Interviewer: What surface of the target does the binder cover?

Designer: A patch of strands and adjoining loops on a cupredoxin domain-containing protein from Planktotalea arctica. The binder is a nanobody. Every structure here is computed, and every verdict on binding comes from a prediction rather than a measurement.

Interviewer: The target sequence is: MFKPVIFSLAAFAASLATSASAAEHEILFVEGGFFPAVTYLAAGDVVTFTNLTDSTVEAEAGDESWQTGQLNVNATYTLTVTAATGLAFAYATDPEKSGALSFDPAPINN

The starting nanobody is: DVQLQASGGGSVQAGGSLRLSCVASQNIDSSNPMGWYRQVPGSQRERVALIFNRYILYAGSVEGRFTISRDNAKNSIYLQMNNLKPEDSAVYYCRAFGYDDYWGQGTQVTVSS

Backbone model:
């Protein structure tokens, strides 16, 4: 998949009145796991994974519905979320370093 | 409830410099990632720079020319943009993300050849 700094999900432009509902989310591979650990989103949203660690990493969904493939340092992978997208995921080499996607509303944090 | 205010955009000749500032309305935990993004009308938004704890990442097209920095006491991040090129012309947005996701309103940067 070609992943330039320019990504195309035709529906996410904020200035377009008809199709600007898809949100862009970022998930970072870091030494302790994923940040954020839980990403609240909706079907149709886009998630970009970025490897900030100092080694090659890979994330896999627990239900095997998606994976990032191996990501070299600073590399990215973009996932378009659907209703069928597996929500739990982890480092391929360390399943205790886990994360989640959630279709629930984000908790209110005051 | 957190609002981000971006400023410092403007017009400059190619080769020039600008410094963008982004101030958060509330204290944002220094461990939350913040970054600068830019968008040219009709194109998708691109990440320019990211700062998160000790991690700093730049887009390849700006590496060596742009520097992101963070001042936690002022709830601010900055983008020093040197050796500007016409292709750097865009609306620049600051973002803070993590548990919640906040965007600034953007500041226009225009670089004339």

Numbering runs sequentially along each chain, without an antibody scheme. What do Phe97→Met and Asp100→Tyr do in the binder's CDR3 loop?

Designer: They are predicted to weaken binding. A ring becomes a flexible chain and an acid becomes aromatic, but neither the start nor this mutant docks reliably, so contacts offer no explanation.

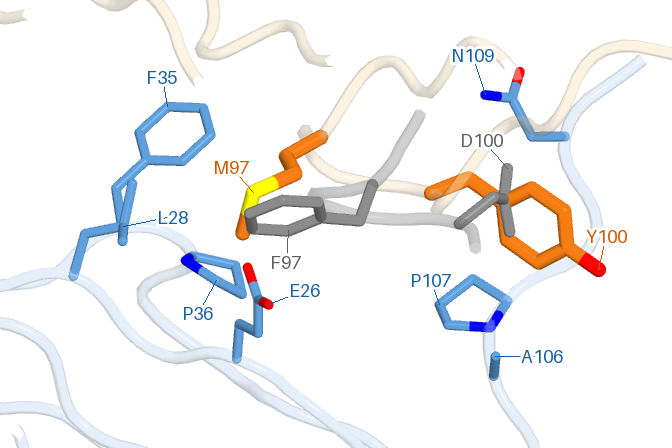
Phe97→Met and Asp100→Tyr near target Leu28, Phe35 and Pro107, with old side chains gray, new ones orange and target residues blue. In every panel, a dashed line is a polar contact in that particular model; the text goes by what most predictions agree on, which may be fewer bonds.

Interviewer: What about Leu50→Met and Tyr55→Asp in CDR2, with Asp101→Ser in CDR3?

Designer: This is a poorer predicted binder than the start. CDR2 gains a negative charge and CDR3 loses one, again without a dependable pose.

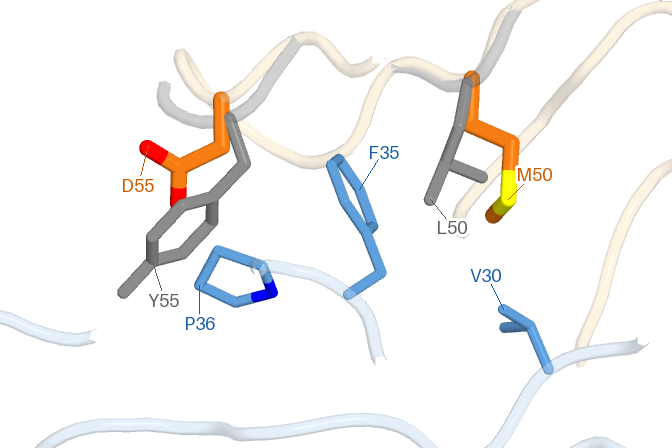
Tyr55→Asp and Leu50→Met near target Val30, Phe35 and Pro36, with the old binder overlaid on the new pose.

Interviewer: And Tyr55→Lys alone?

Designer: Predicted binding is about the same. Adding this positive charge doesn't settle the nanobody onto the target, and the change isn't kept.

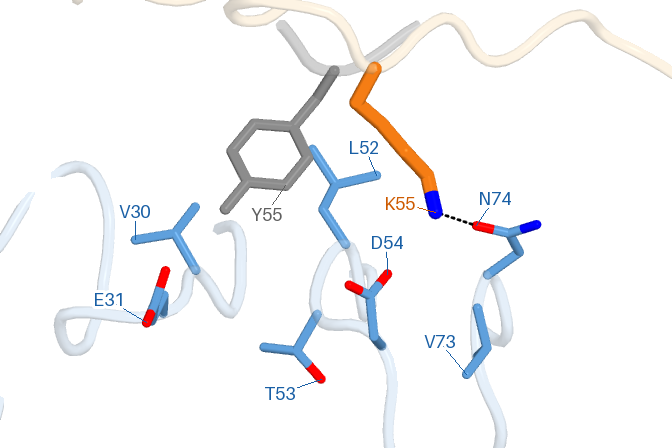
Tyr55→Lys near target Glu31, Asp54 and Asn74.

Interviewer: How do Leu50→Ile and Leu57→Trp fare in CDR2?

Designer: The modelled interaction gets weaker than the start's. Both positions stay hydrophobic with altered shapes, but the placement is too uncertain to show what goes amiss.

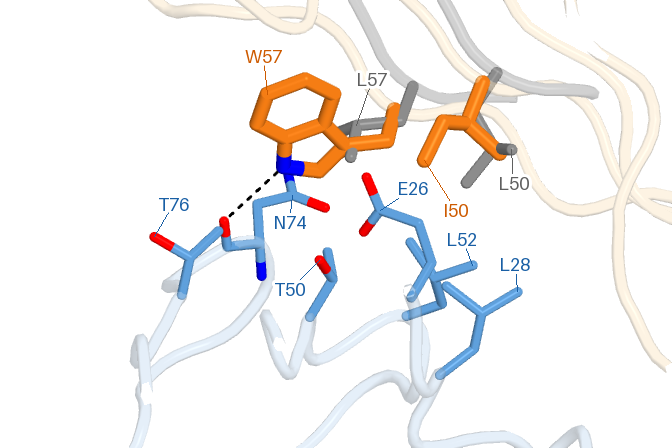
Leu57→Trp and Leu50→Ile near target Leu28, Leu52 and Asn74.

Interviewer: What about Gly98→Leu in CDR3?

Designer: It is predicted to weaken binding. There are no trustworthy contacts to compare, though the loop may need glycine's backbone freedom.

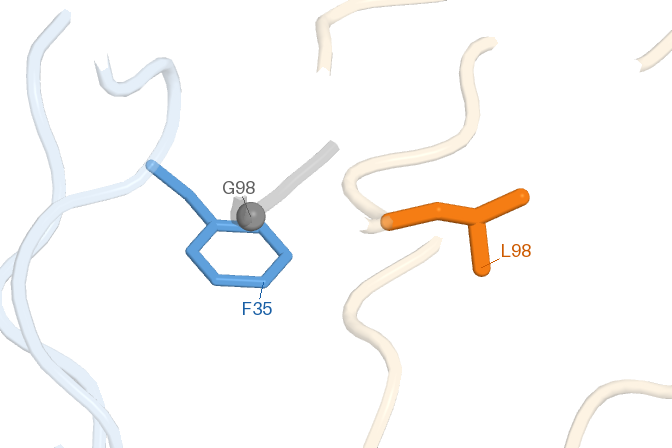
Gly98→Leu near target Phe35, with the old binder overlaid on the new pose.

Interviewer: And Gly98→Leu together with Tyr99→Asp?

Designer: That is also a poorer predicted binder. Swapping the neighbouring ring for an acid leaves the docking unresolved, and the start remains the best design so far.

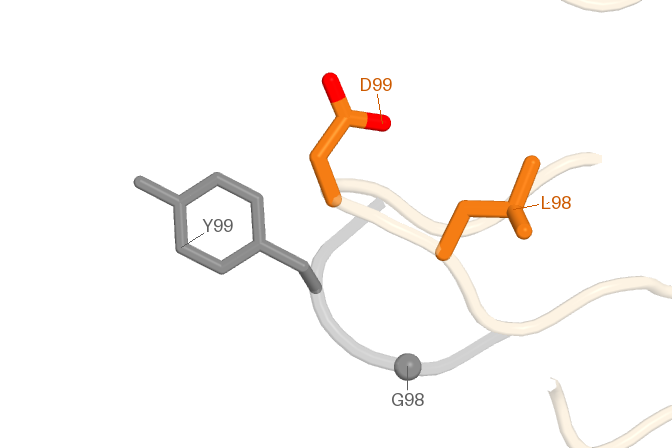
Tyr99→Asp and Gly98→Leu, with the old binder overlaid on the new pose and no target residue close enough to draw.

Interviewer: What happens with Ser31→Asn and Asn32→Val in CDR1, plus Tyr55→Arg?

Designer: The modelled interaction gets stronger, and all three are carried forward. A credible pose appears, with binder Asn31 and Val32 grazing target Phe35. Binder Arg55 forms a salt bridge with target Asp54 and hydrogen bonds with target Asn74 and the backbone of Leu52 and Thr53. Arginine can donate hydrogen bonds across a broad, flat group, which might explain why lysine made no difference, but the CDR1 changes could contribute too.

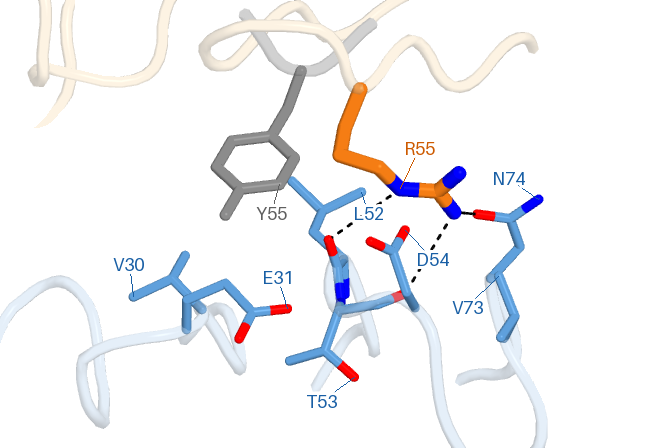
Tyr55→Arg near target Leu52, Thr53, Asp54 and Asn74.

Interviewer: On that design, what does Leu50→Met do?

Designer: It is predicted to weaken binding sharply. Binder Leu50 rests against Leu28 on a target strand, and with methionine the pose becomes uncertain. Leucine's compact, branched shape probably fits that spot better.

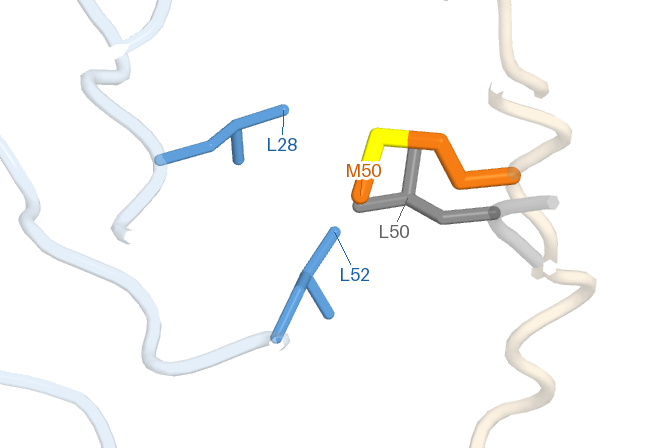
Leu50→Met near target Leu28 and Leu52.

Interviewer: What about Phe52→Tyr in CDR2, with Asp100→Tyr?

Designer: Predicted binding hardly moves, so neither is kept. Binder Tyr52 retains phenylalanine's contact with target Val30 and adds Leu52. Binder Tyr100 reaches target Tyr40 and Pro107, where aspartate had no lasting partner. But the pose shifts: binder Tyr99 meets target Ala37, while framework Tyr37 and Arg47 lose their packing against target Glu26 and Thr50. Gains and losses may cancel.

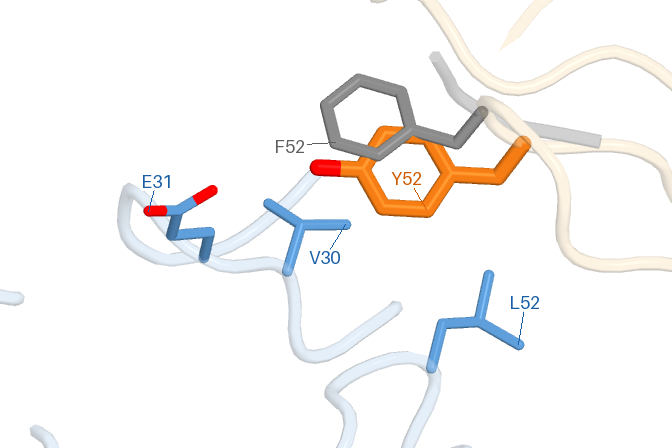
Phe52→Tyr near target Val30, Glu31 and Leu52.

Interviewer: And Phe52→Val, Arg55→Tyr and Gly98→Asn?

Designer: This mutant is a far poorer predicted binder than the best design so far, with no reliable placement. It gives up the ring against target Val30 and the charge paired with target Asp54, and replaces a glycine that had no steady contact. Any of these could matter.

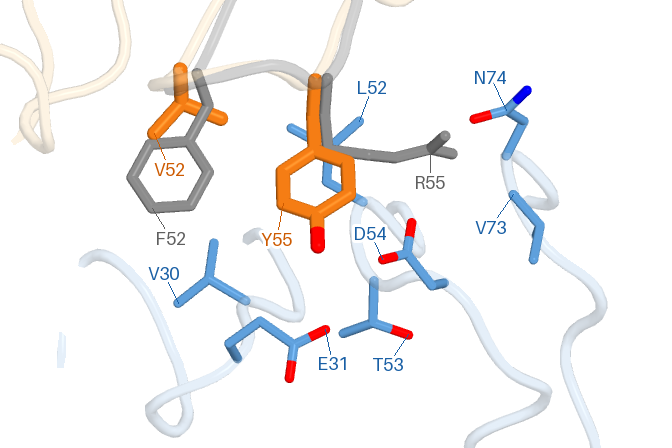
Arg55→Tyr and Phe52→Val near target Val30, Leu52 and Asp54, with the mutant overlaid on the earlier pose.

Interviewer: How about Val32→Tyr, Arg55→Tyr and Phe97→Met?

Designer: The modelled interaction gets much weaker, and the defined pose disappears. Before the changes, binder Val32 brushes target Phe35, Arg55 holds the target's Asp54 loop, and Phe97 lies against target Glu26, Leu28 and Phe35. Losing the salt bridge is one plausible cost.

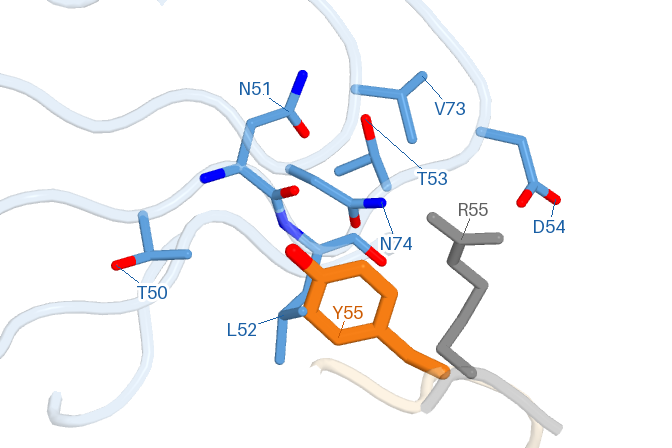
Arg55→Tyr near target Leu52, Thr53 and Asp54, with the mutant overlaid on the earlier pose.

Interviewer: And just Val32→Tyr and Phe97→Met?

Designer: Predicted binding is again far weaker, with no settled pose even though binder Arg55 remains. Tyrosine may be too bulky beside target Phe35, but this pair can't separate that from losing the ring at binder position 97.

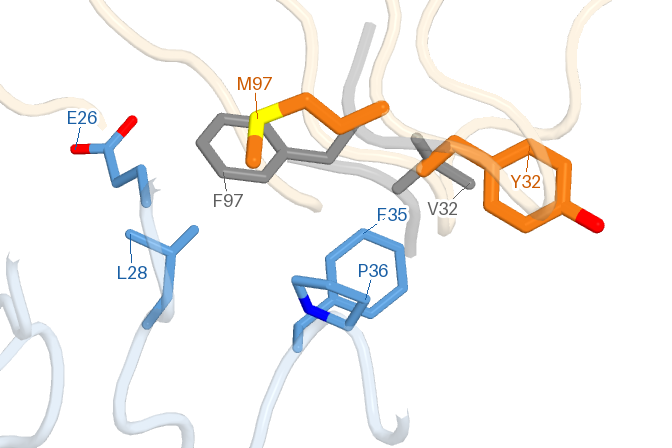
Phe97→Met and Val32→Tyr near target Glu26, Leu28, Phe35 and Pro36.

Interviewer: What do Tyr99→Asp and Asp100→Tyr do?

Designer: They are predicted to strengthen binding, giving a new best design so far. Binder position 99 has no steady contact before or after, while Tyr100 now lies against target Pro107 and Asn109. A ring plausibly suits proline's nonpolar face better than an acid does. Elsewhere, binder Leu50 gains target Leu52 and binder Phe52 gains target Phe35, though framework Tyr37 loses its packing against target Glu26.

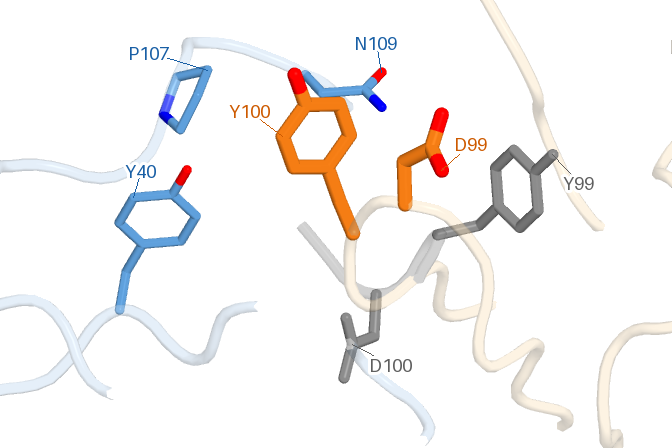
Asp100→Tyr and Tyr99→Asp near target Tyr40, Pro107 and Asn109, with the old binder overlaid on the new pose.

Interviewer: From there, what about Phe97→Met with Gly98→Leu?

Designer: That makes a much poorer predicted binder, which no longer docks convincingly. Binder Phe97 had covered target Glu26, Leu28 and Phe35, with Gly98 just reaching target Pro36. Leucine might crowd that spot or restrict the loop, consistent with the other mutants carrying it.

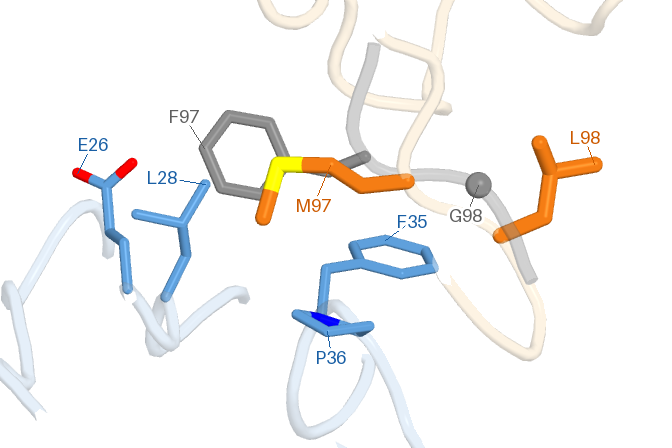
Phe97→Met and Gly98→Leu near target Glu26, Leu28, Phe35 and Pro36.

Interviewer: And Phe52→Tyr with Arg95→Lys, at the base of CDR3?

Designer: The modelled interaction gets stronger, and both are kept. The binder's ring at 52 stays on target Val30 and trades Phe35 for Leu52, while Lys95 preserves arginine's salt bridge to target Glu26. Binder Tyr37 regains its packing there, and binder Gln44 and Gly98 hydrogen-bond to the backbone of target Ala22 and Ala37, respectively. Binder Arg47 loses its hydrogen bond to target Thr50, and Leu57 leaves target Asn74. The nanobody may sit better overall, but neither change can take sole credit.

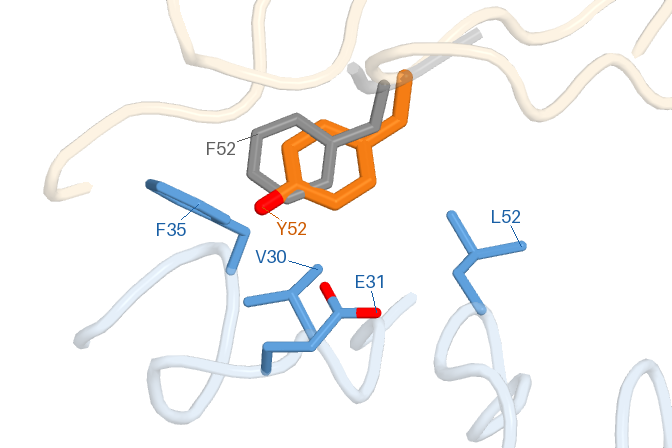
Phe52→Tyr near target Val30, Phe35 and Leu52.

Interviewer: What about Tyr100→His and Asp101→Gly?

Designer: Predicted binding stays about level, so the best design so far stands. Histidine meets target Ala106 instead of Tyr40 and Pro107, and glycine drops aspartate's faint contacts with target Pro36 and Asn109. Hydrogen bonds to the backbone of target Ala22 and Ala37 go, while contacts with target Thr50 and Asn74 return, perhaps compensating.

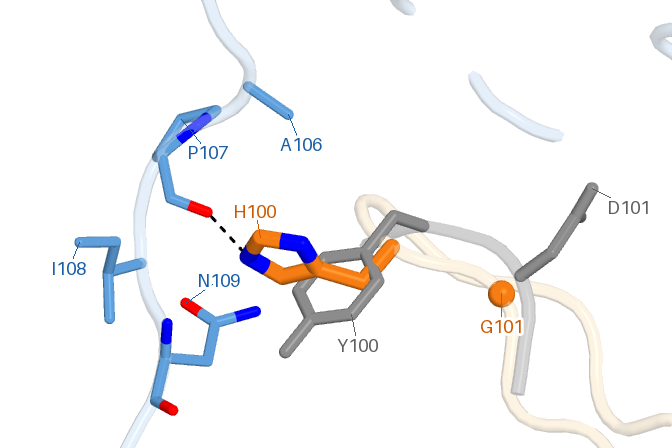
Tyr100→His and Asp101→Gly near target Ala106, Pro107 and Asn109, with the old binder overlaid on the new pose.

Interviewer: And Phe97→Met by itself?

Designer: It is predicted to strengthen binding and is carried forward. Methionine keeps phenylalanine's contacts with target Leu28 and Phe35 and adds Glu26 and Pro36, while binder Tyr52 picks up target Phe35. A flexible chain may follow this surface more closely than a rigid ring. The earlier mutants with Met97 had other changes and different backgrounds, which evidently matter.

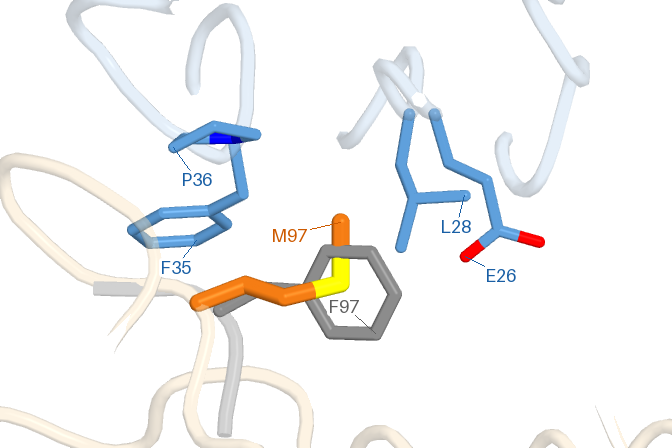
Phe97→Met near target Glu26, Leu28, Phe35 and Pro36.

Interviewer: What happens with Tyr52→Phe and Tyr100→Glu?

Designer: The modelled interaction gets far weaker. Binder Phe52 still touches target Val30, exchanging Phe35 for Leu52, but Glu100 only skims target Ala106 where tyrosine covered Tyr40 and Pro107. Contacts with target Thr50 and Asn74 return, while binder Met97 leaves target Pro36 and binder Gln44 and Gly98 lose their bonds to the target backbone. Since a mutant with histidine at 100 holds level, the negative charge may be the trouble, although it isn't isolated here.

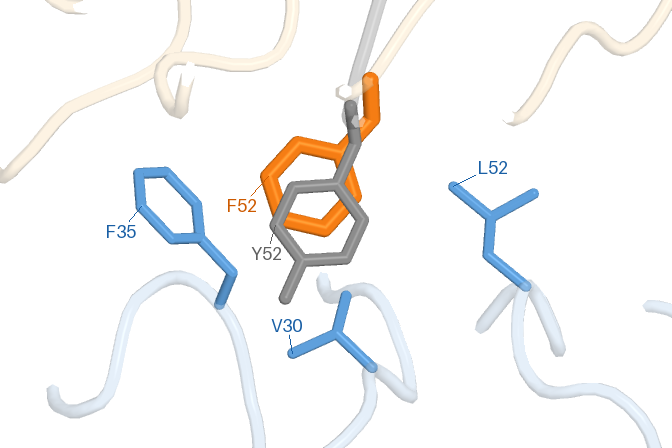
Tyr52→Phe near target Val30, Phe35 and Leu52.

Interviewer: Which design is best overall?

Designer: The one carrying Ser31→Asn, Asn32→Val, Phe52→Tyr, Tyr55→Arg, Arg95→Lys, Phe97→Met, Tyr99→Asp and Asp100→Tyr. It is a far better predicted binder than the start, with a confidently modelled interface.

Its sequence is: DVQLQASGGGSVQAGGSLRLSCVASQNIDSNVPMGWYRQVPGSQRERVALIYNRRILYAGSVEGRFTISRDNAKNSIYLQMNNLKPEDSAVYYCKAMGDYDYWGQGTQVTVSS

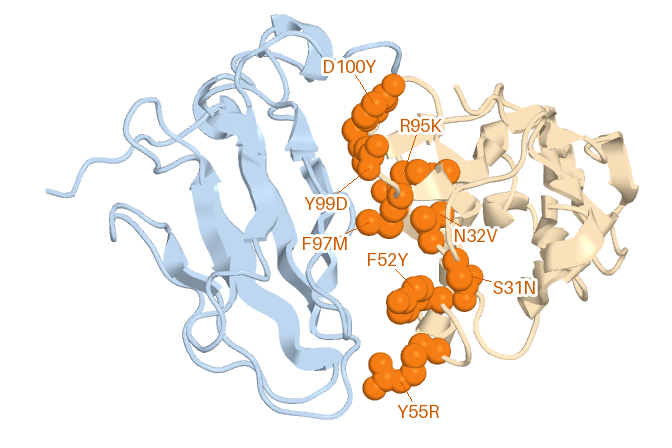
The whole final complex, with the target pale blue, the binder pale orange and side chains that differ from the start as orange spheres.

Interviewer: So what does this target want from a binder?

Designer: The predictions favor a closely fitted nonpolar centre, with binder Val32, Pro33, Leu50, Tyr52 and Met97 covering the patch formed by target Leu28, Val30, Phe35 and Pro36. They also favor positive partners for the target's acids: binder Arg55 for Asp54 and the backbone beside it, and binder Lys95 and Arg47 for Glu26, supported by a hydrogen bond from framework Tyr37. In CDR3, the backbone of Gly98 and Asp99 pairs with target Ala37 and Val38, and a ring at binder position 100 lies against target Tyr40 and Pro107.

On the binder, they disfavor methionine at 50 and leucine at 98. Tyrosine at 32 or 55, valine at 52 and glutamate at 100 also look risky, though that evidence comes from combined changes.